Client: My target is the FKBP-type PPIase domain of trigger factor from Mycobacterium marinum: GDFISIDLSAAVDGEDVPNAAAEGLSHEVGSGRLIAGLDDAVVGLSVDESRVFTAKLAAGDHAGRDAEVTVTVKSVKERELP

The starting binder is an antibody Fv: VH: QVQLQQSGPRLVRPSQTLSLTCAISGDSISSSGIAWSWIRQSPSRGLEWLGRTYYHSKWNNDYAVSVKSRITVNPDTSRNQFTLQLNSVTPEDTALYYCARVDIRYGYFDIWGQGTLVTVSS VL: QSALTQPASVSGSPGQSITISCTGTSSDFGGFYTVSWYQQHPDKAPKVLLYENSKRPSGVSSRFSGSKSGNTASLTISGLQAEDQADYHCSSSGYFPLAVFGGGTKLTVL

Predicted starting complex, target first:
């Protein structure tokens, strides 16, 4: 349940995929949304900590390839009702 | 002119497998930059993307989280068609099923099949 | 599951302009996601009107325009015609595989 603010970047074989990068995304932990594997990757991270996980790209020149996705937790806040 | 022609049974019993076929004319199932998707529509859920198959160095599949344990989308290059298999269906899988072509660069569905209404009932 | 919110219905008179909204969360509309719009007449398959928030495929009338700001996308139909009476669906997609649709909006031309 908690909402986190995250930064994402992705690389394939060490080369950045800038169109798959984003900053300041709001994500509900445990939702299974955004990227497969993201929820597991953020377990135990504190603010400003990062982790790399593997996720398959769905678009662009590298569609179908595994990317090295780096997630950085920028803030954590309690779940809020809409 | 790219056209998608759907076929398959319209009535499936609960717990069985729903199987549909989408035949492609005017394009190749192996075309670069193109993916082949299944989408369904029901009054309770609206339009719902289910999954896709496409060729990029190898055959790839992407599936919606809600159905990933039950779905398979398979290409058939010799017949230039692709199939949907959805296992263990329930009445909640009753829907109008569409196949659709996707331009992977932009992620939109530019060509749709005619639709197949599938009823899941005892 | 549908994560995008659309009004259930909108109406307008011939010649008027109307706007249909599509609202999502940051996860649906964050940085690298774009919105597409589809028109669906009764008993017909959807047809794409706009992609990448505002681009029209060849053959789509310039009466259809779109925008996206923050977590809200808009489809505007100017110069309403009787043939515009249909259902309209928004969708978001991006670089990681998850296409999400709105619940649809029924447009009535009075």
């Amino acid at each position: 349940g908690d909402f986190i603010s995250i930064d994402l970047s992705a690389a394939v074989d060490g080369e950045d995929v800038p169109n798959a990068a984003a900053e300041g995304l709001s994500h509900e932990v445990g939702s299974g949304r955004l990227i497969a594997g993201l929820d597991d990757a953020v377990v135990g991270l504190s603010v400003d900590e990062s982790r790399v996980f593997t996720a398959k790209l769905a678009a662009g020149d590298h569609a179908g390839r595994d990317a090295e996705v780096t997630v950085t937790v920028k803030s954590v806040k309690e779940r809020e009702l809409p | 002119q790219v056209q998608l022609q759907q076929s398959g049974p319209r009535l499936v019993r609960p717990s069985q497998t729903l199987s549909l076929t989408c035949a492609i004319s005017g394009d190749s199932i192996s075309s670069s930059g193109i993916a082949w998707s299944w989408i369904r529509q029901s009054p309770s859920r609206g339009l719902e993307w289910l999954g896709r198959t496409y060729y990029h160095s190898k055959w790839n599949n992407d599936y919606a989280v809600s159905v990933k344990s039950r779905i398979t989308v398979n290409p058939d290059t010799s017949r230039n068609q692709f199939t949907l298999q959805l296992n263990s269906v329930t009445p909640e899988d009753t829907a109008l099923y569409y196949c659709a072509r996707v331009d992977i660069r932009y992620g939109y569905f530019d060509i749709w099949g005619q639709g197949t209404l599938v009823t899941v009932s005892s | 599951q549908s994560a995008l919110t659309q009004p259930a219905s909108v109406s307008g008179s011939p010649g008027q302009s109307i706007t249909i909204s599509c609202t999502g969360t940051s996860s649906d509309f964050g940085g690298f996601y774009t919105v597409s719009w589809y028109q669906q007449h009764p008993d017909k398959a959807p047809k794409v009107l706009l992609y990448e928030n505002s681009k029209r495929p060849s053959g789509v009338s310039s009466r259809f325009s779109g925008s996206k700001s923050g977590n809200t996308a808009s489809l505007t139909i100017s110069g309403l015609q009787a043939e515009d009476q249909a259902d309209y669906h928004c969708s978001s997609s991006g670089y990681f595989p998850l296409a999400v649709f709105g619940g649809g909006t029924k447009l009535t031309v009075l």

How does it sit?

Consultant: All structures and outcomes here are computational estimates, not measurements. Numbering is sequential along each chain; H: and L: mark the heavy and light chains, and unprefixed residues are the target's.

In CDR-L3, L:F96 nestles among A20, I35, L57 and V69, while L:Y95 lies against N19, A20, A59 and G60. In CDR-L1, L:F32 covers a patch including L8, L25 and L34, and L:D28 forms a salt bridge with R33. From CDR-H2, H:R52, H:Y54 and H:H56 hydrogen-bond to the backbone of A58, G64 and D61, respectively.

Client: What does the first trial, H:I104->T, do?

Consultant: It is expected to hurt. This CDR-H3 isoleucine rests against A59 and A63, and the threonine variant cannot be placed reliably. A smaller, more polar side chain probably suits those alanines less well.

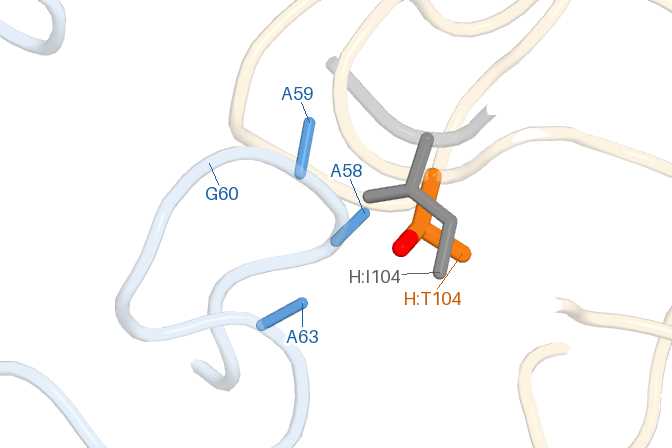
H:I104->T near A58, A59, G60 and A63, with the old side chain gray, the new one orange and target residues blue. These views use one predicted model apiece and draw its polar contacts as dashes; a bond that most other predictions lack is treated as absent in the text.

Client: And H:R52->M/H:N61->W/L:S26->T/L:F32->I?

Consultant: The predicted effect is negative. The original residues supply hydrogen bonds to A58, K56 and S26, plus aromatic cover for the leucine patch. Methionine cannot donate arginine's side-chain hydrogen bonds, but without a dependable structure, no single edit takes the blame.

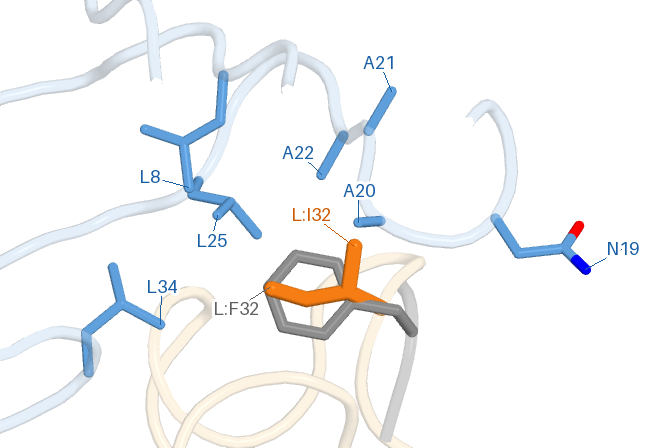
L:F32->I beside target L8, A20, L25 and L34.

Client: How about H:N60->P/L:S27->K/L:D28->R/L:Y95->R?

Consultant: It scores below the starting design. H:N60 and L:S27 only graze the target, whereas L:D28 and L:Y95 are well engaged. The new arrangement is uncertain, though positive charges near R33 could turn attraction into repulsion.

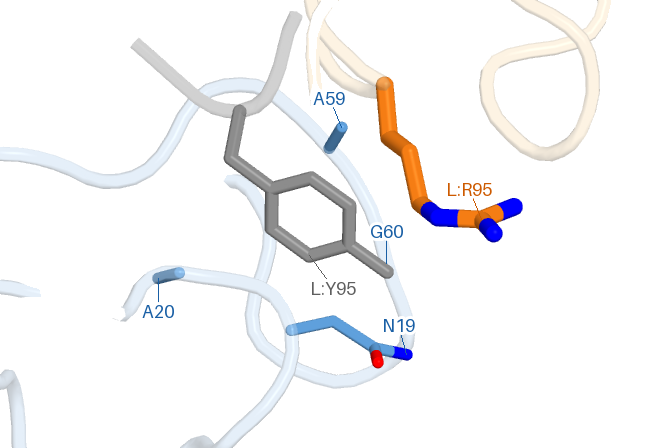
L:Y95->R laid onto the earlier pose, with N19, A20, A59 and G60.

Client: What happens with H:R52->K/H:Y54->D/H:N61->Q/H:I104->N?

Consultant: This is predicted to be damaging. The replaced residues hold the target between K56 and G64, and no trustworthy placement emerges afterward. Trading tyrosine and isoleucine for small polar residues may remove useful packing around A63.

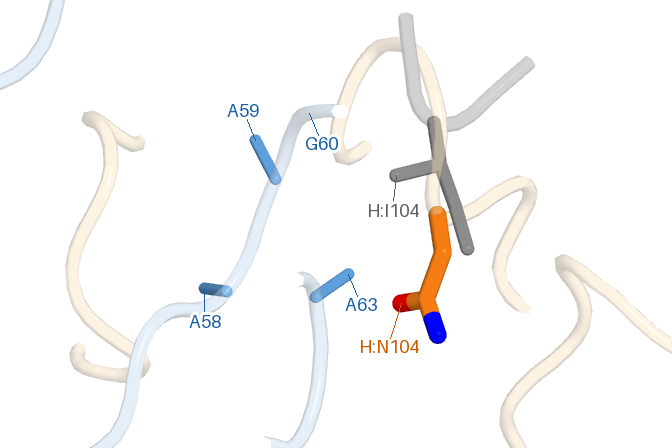
H:I104->N with A58, A59, G60 and A63.

Client: And L:P97->I?

Consultant: It is expected to help, and becomes the current lead. Proline merely brushes A58, while isoleucine reaches target L34, a hydrophobic pairing that plausibly explains the gain. Neighboring L:F96 also picks up A10, although the L:D28 salt bridge is lost.

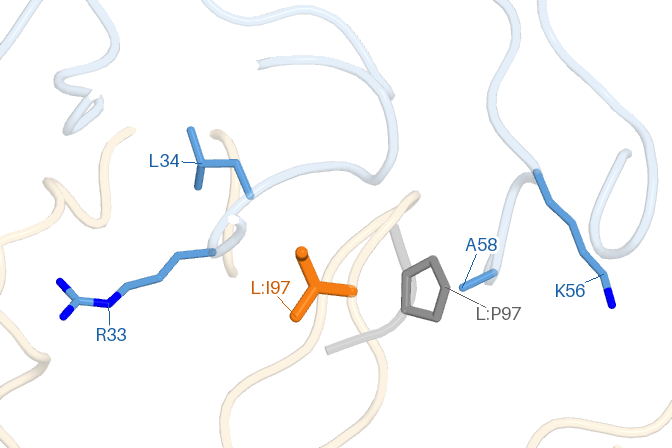
L:P97->I among target R33, L34, K56 and A58.

Client: What does L:Y95->R alone do to that lead?

Consultant: Its predicted effect is negative. Arginine keeps contact with N19 and A20 and makes backbone hydrogen bonds to A58 and A59, but gives up tyrosine's packing against V17, L57, A59 and G60. A broad ring seems to fill this largely nonpolar site better than a flexible, charged chain.

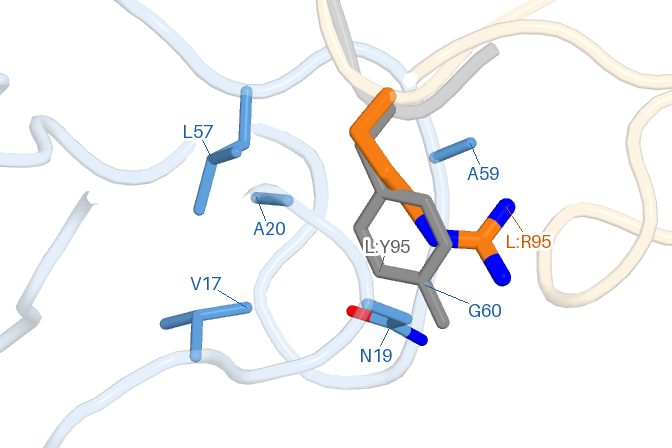
L:Y95->R with target V17, N19, A20, L57, A59 and G60.

Client: What about H:H56->Q/L:Y33->P/L:G94->L/L:Y95->L?

Consultant: That scores far below the current lead. Beforehand, H:H56 bonds to D61's backbone, L:Y33 meets target L34, and L:G94 sits beside the well-packed L:Y95. The variant has no reliable docking geometry. Adding proline and replacing glycine might distort the light-chain loops, compounding the loss of the rings.

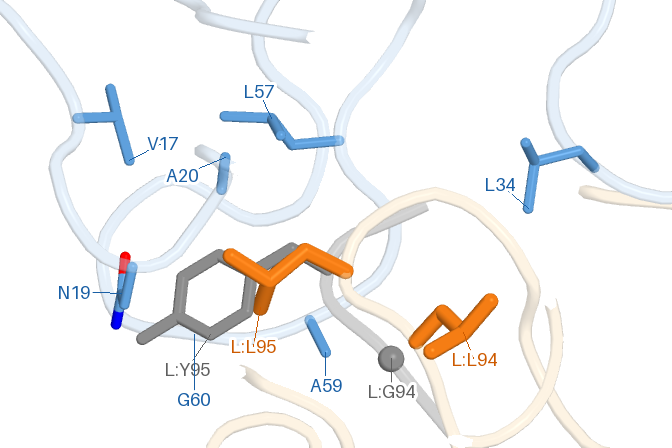
L:G94->L/L:Y95->L near V17, N19, A20, A59 and G60.

Client: And H:R52->K/H:Y54->W/H:R105->Y/L:Y33->R?

Consultant: It is expected to hurt badly. In the lead, H:R52 and H:Y54 bond to the target backbone, H:R105 skims A59 and G60, and L:Y33 touches target L34. The new contacts cannot be established, but disturbed hydrogen bonds and a charge beside leucine are possible costs.

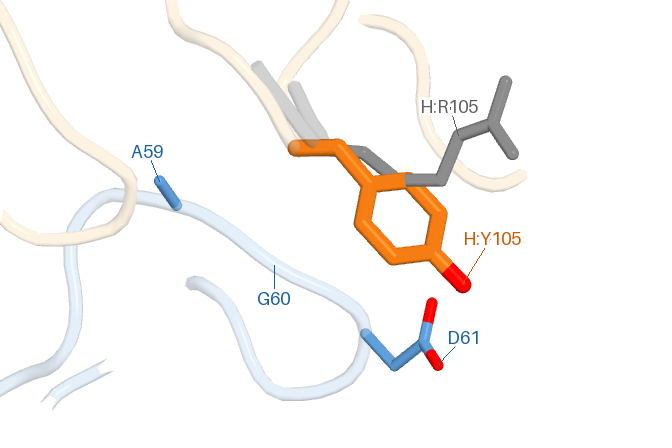
H:R105->Y laid onto the earlier pose, beside A59, G60 and D61.

Client: How does H:N60->E/H:R105->K/L:G94->L/L:Y95->N fare?

Consultant: The predicted effect is strongly negative. Of these positions, only L:Y95 has extensive contacts, which the small asparagine is unlikely to reproduce. L:G94->L also appears again and might crowd the loop. With the binder's position unresolved, both remain conjecture.

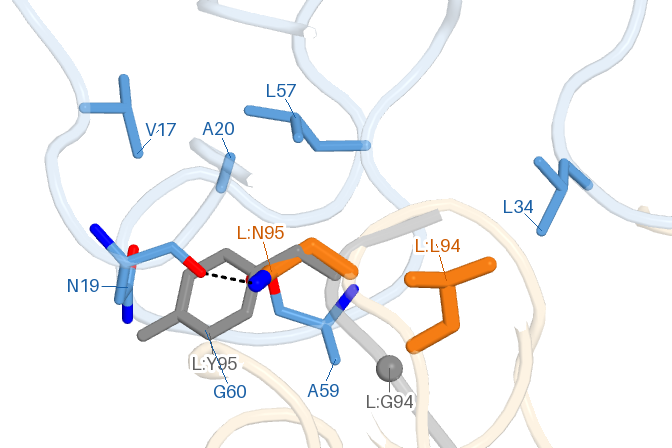
L:G94->L/L:Y95->N near V17, N19, A20, A59 and G60.

Client: What about H:Y54->W by itself?

Consultant: It scores below the current lead. Tryptophan still lies against A63 and G64 but loses the hydrogen bond to G64's backbone, suggesting that tyrosine's hydroxyl matters. Elsewhere, a salt bridge forms between H:R105 and D61, while that between H:D62 and K56 disappears.

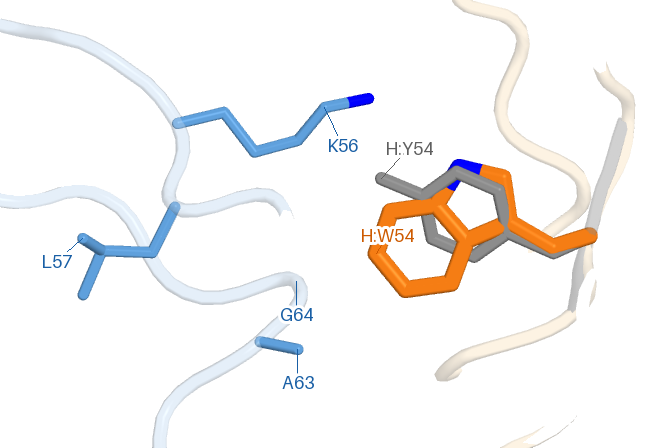
H:Y54->W near K56, A63 and G64, with the old binder laid onto the new pose.

Client: And H:I104->M/L:F32->Y/L:T34->Y/L:A99->N?

Consultant: This is predicted to be highly advantageous, and all four edits join L:P97->I in the current lead. The binder shifts, with L:Y32 meeting N19 instead of the leucine patch. L:Y34 reaches A59, where threonine had no lasting contact. H:M104 keeps A63, and light-chain position 99 still has no steady partner.

The backbone bond to G60 passes from H:I104 to H:R105, which also pairs with D61, while H:R52 and H:H56 lose their bonds to the target backbone. The tyrosines may favor this new seating, but the trial cannot apportion credit.

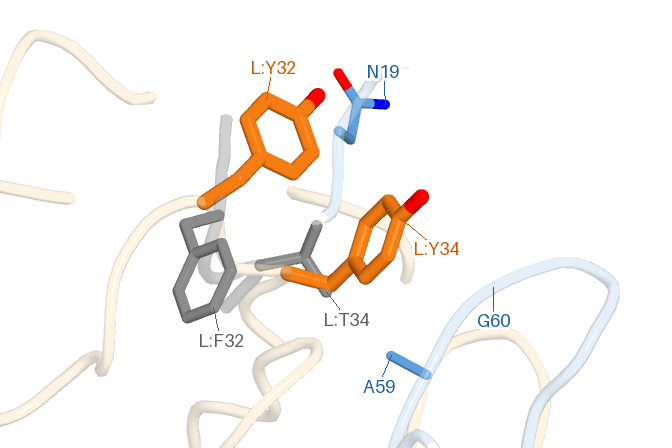
L:F32->Y/L:T34->Y near N19, A59 and G60, with the old binder laid onto the new pose.

Client: What comes of H:M104->I/L:Y32->L/L:Y34->I/L:I97->L?

Consultant: It scores far below the new lead. The binder shifts again: L:L32 meets A22 and target L25 rather than N19, L:I34 loses A59, and L:L97 keeps target L34 but not R33. H:I104 takes the G60 bond back from H:R105. Together, these aliphatic residues seem to encourage something like the earlier seating.

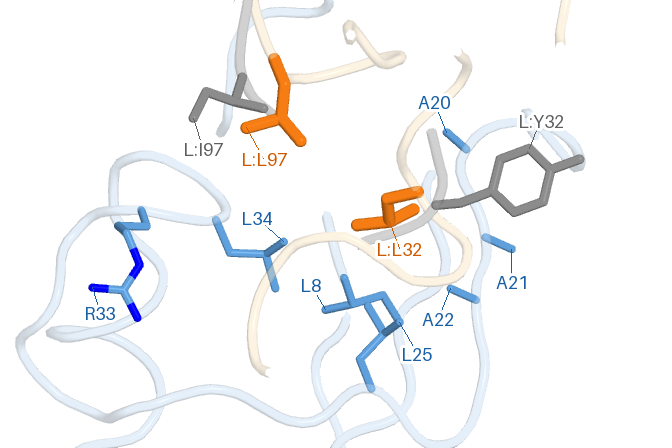
L:Y32->L/L:I97->L near target A22, L25, R33 and L34, with the old binder laid onto the new pose.

Client: And H:R105->E?

Consultant: It is predicted to be severely damaging. Glutamate preserves the backbone bond and packing at G60, but the salt bridge to D61 is gone, and L:Y34 leaves A59. Placing a negative charge near that aspartate is the likely problem.

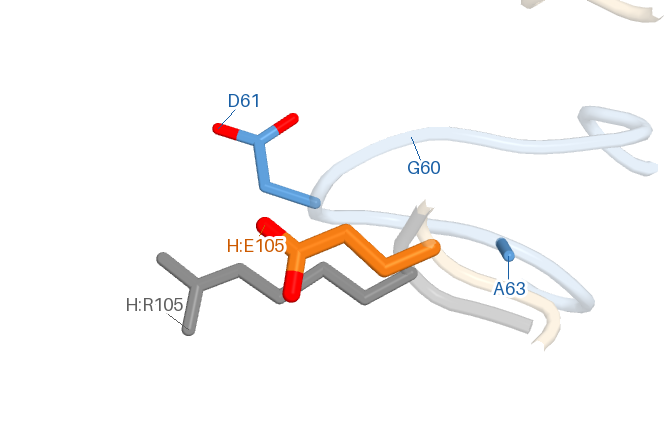
H:R105->E beside G60, D61 and A63.

Client: What does L:S27->I do?

Consultant: It is expected to hurt greatly. Serine hydrogen-bonds to the backbone of target S26 and, through its own backbone, to R33. Isoleucine trades those bonds for packing against target L25, S26, H27 and L34, while L:I97 loses its contact with that same L34. Extra hydrophobic bulk apparently cannot replace a small, polar fit.

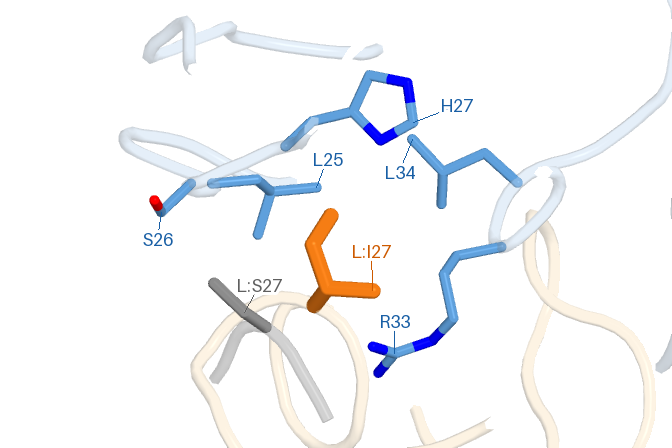
L:S27->I with target L25, S26, H27, R33 and L34.

Client: And L:Y32->I?

Consultant: The predicted effect is sharply negative. Tyrosine leans on N19, whereas isoleucine finds no stable partner, and the bond from L:S27 to R33 also disappears. The shorter, branched side chain probably lacks the reach needed here.

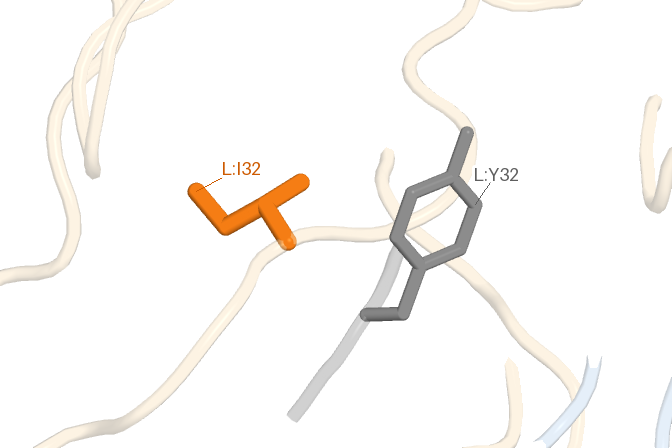
L:Y32->I, with the old binder laid onto the new pose and no target residue close enough to draw.

Client: Which design comes out best overall?

Consultant: The one carrying H:I104->M/L:F32->Y/L:T34->Y/L:P97->I/L:A99->N, which scores far above the start and has a confidently modelled interface: VH: QVQLQQSGPRLVRPSQTLSLTCAISGDSISSSGIAWSWIRQSPSRGLEWLGRTYYHSKWNNDYAVSVKSRITVNPDTSRNQFTLQLNSVTPEDTALYYCARVDMRYGYFDIWGQGTLVTVSS VL: QSALTQPASVSGSPGQSITISCTGTSSDFGGYYYVSWYQQHPDKAPKVLLYENSKRPSGVSSRFSGSKSGNTASLTISGLQAEDQADYHCSSSGYFILNVFGGGTKLTVL

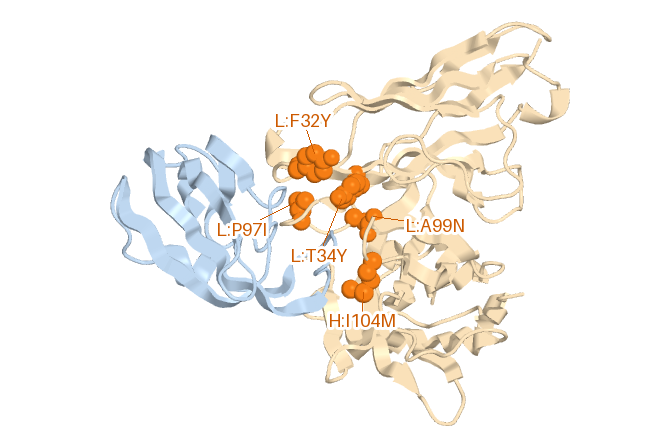
The whole final complex, with the target pale blue, the binder pale orange and side chains that differ from the start as orange spheres.

Client: So what does this target want from a binder?

Consultant: The predictions favor a hydrophobic CDR-L3 center: aromatic L:Y95 across V17, A20 and A59, and aliphatic L:I97 against target L34. Between them, L:F96 sits among target L8, I35, L57 and V69, though no trial varies it.

Around that center, they favor a positive H:R105 opposite D61, a small polar L:S27 by target S26, and tyrosines at H:Y54 for G64's backbone and L:Y32 for N19. L:Y34 on A59 and H:M104 on A63 are supported only as part of a group.

They argue against an acid near D61, a small polar residue at heavy-chain position 104, hydrophobic bulk in place of L:S27, and replacing the tyrosines H:Y54, L:Y32 or L:Y95.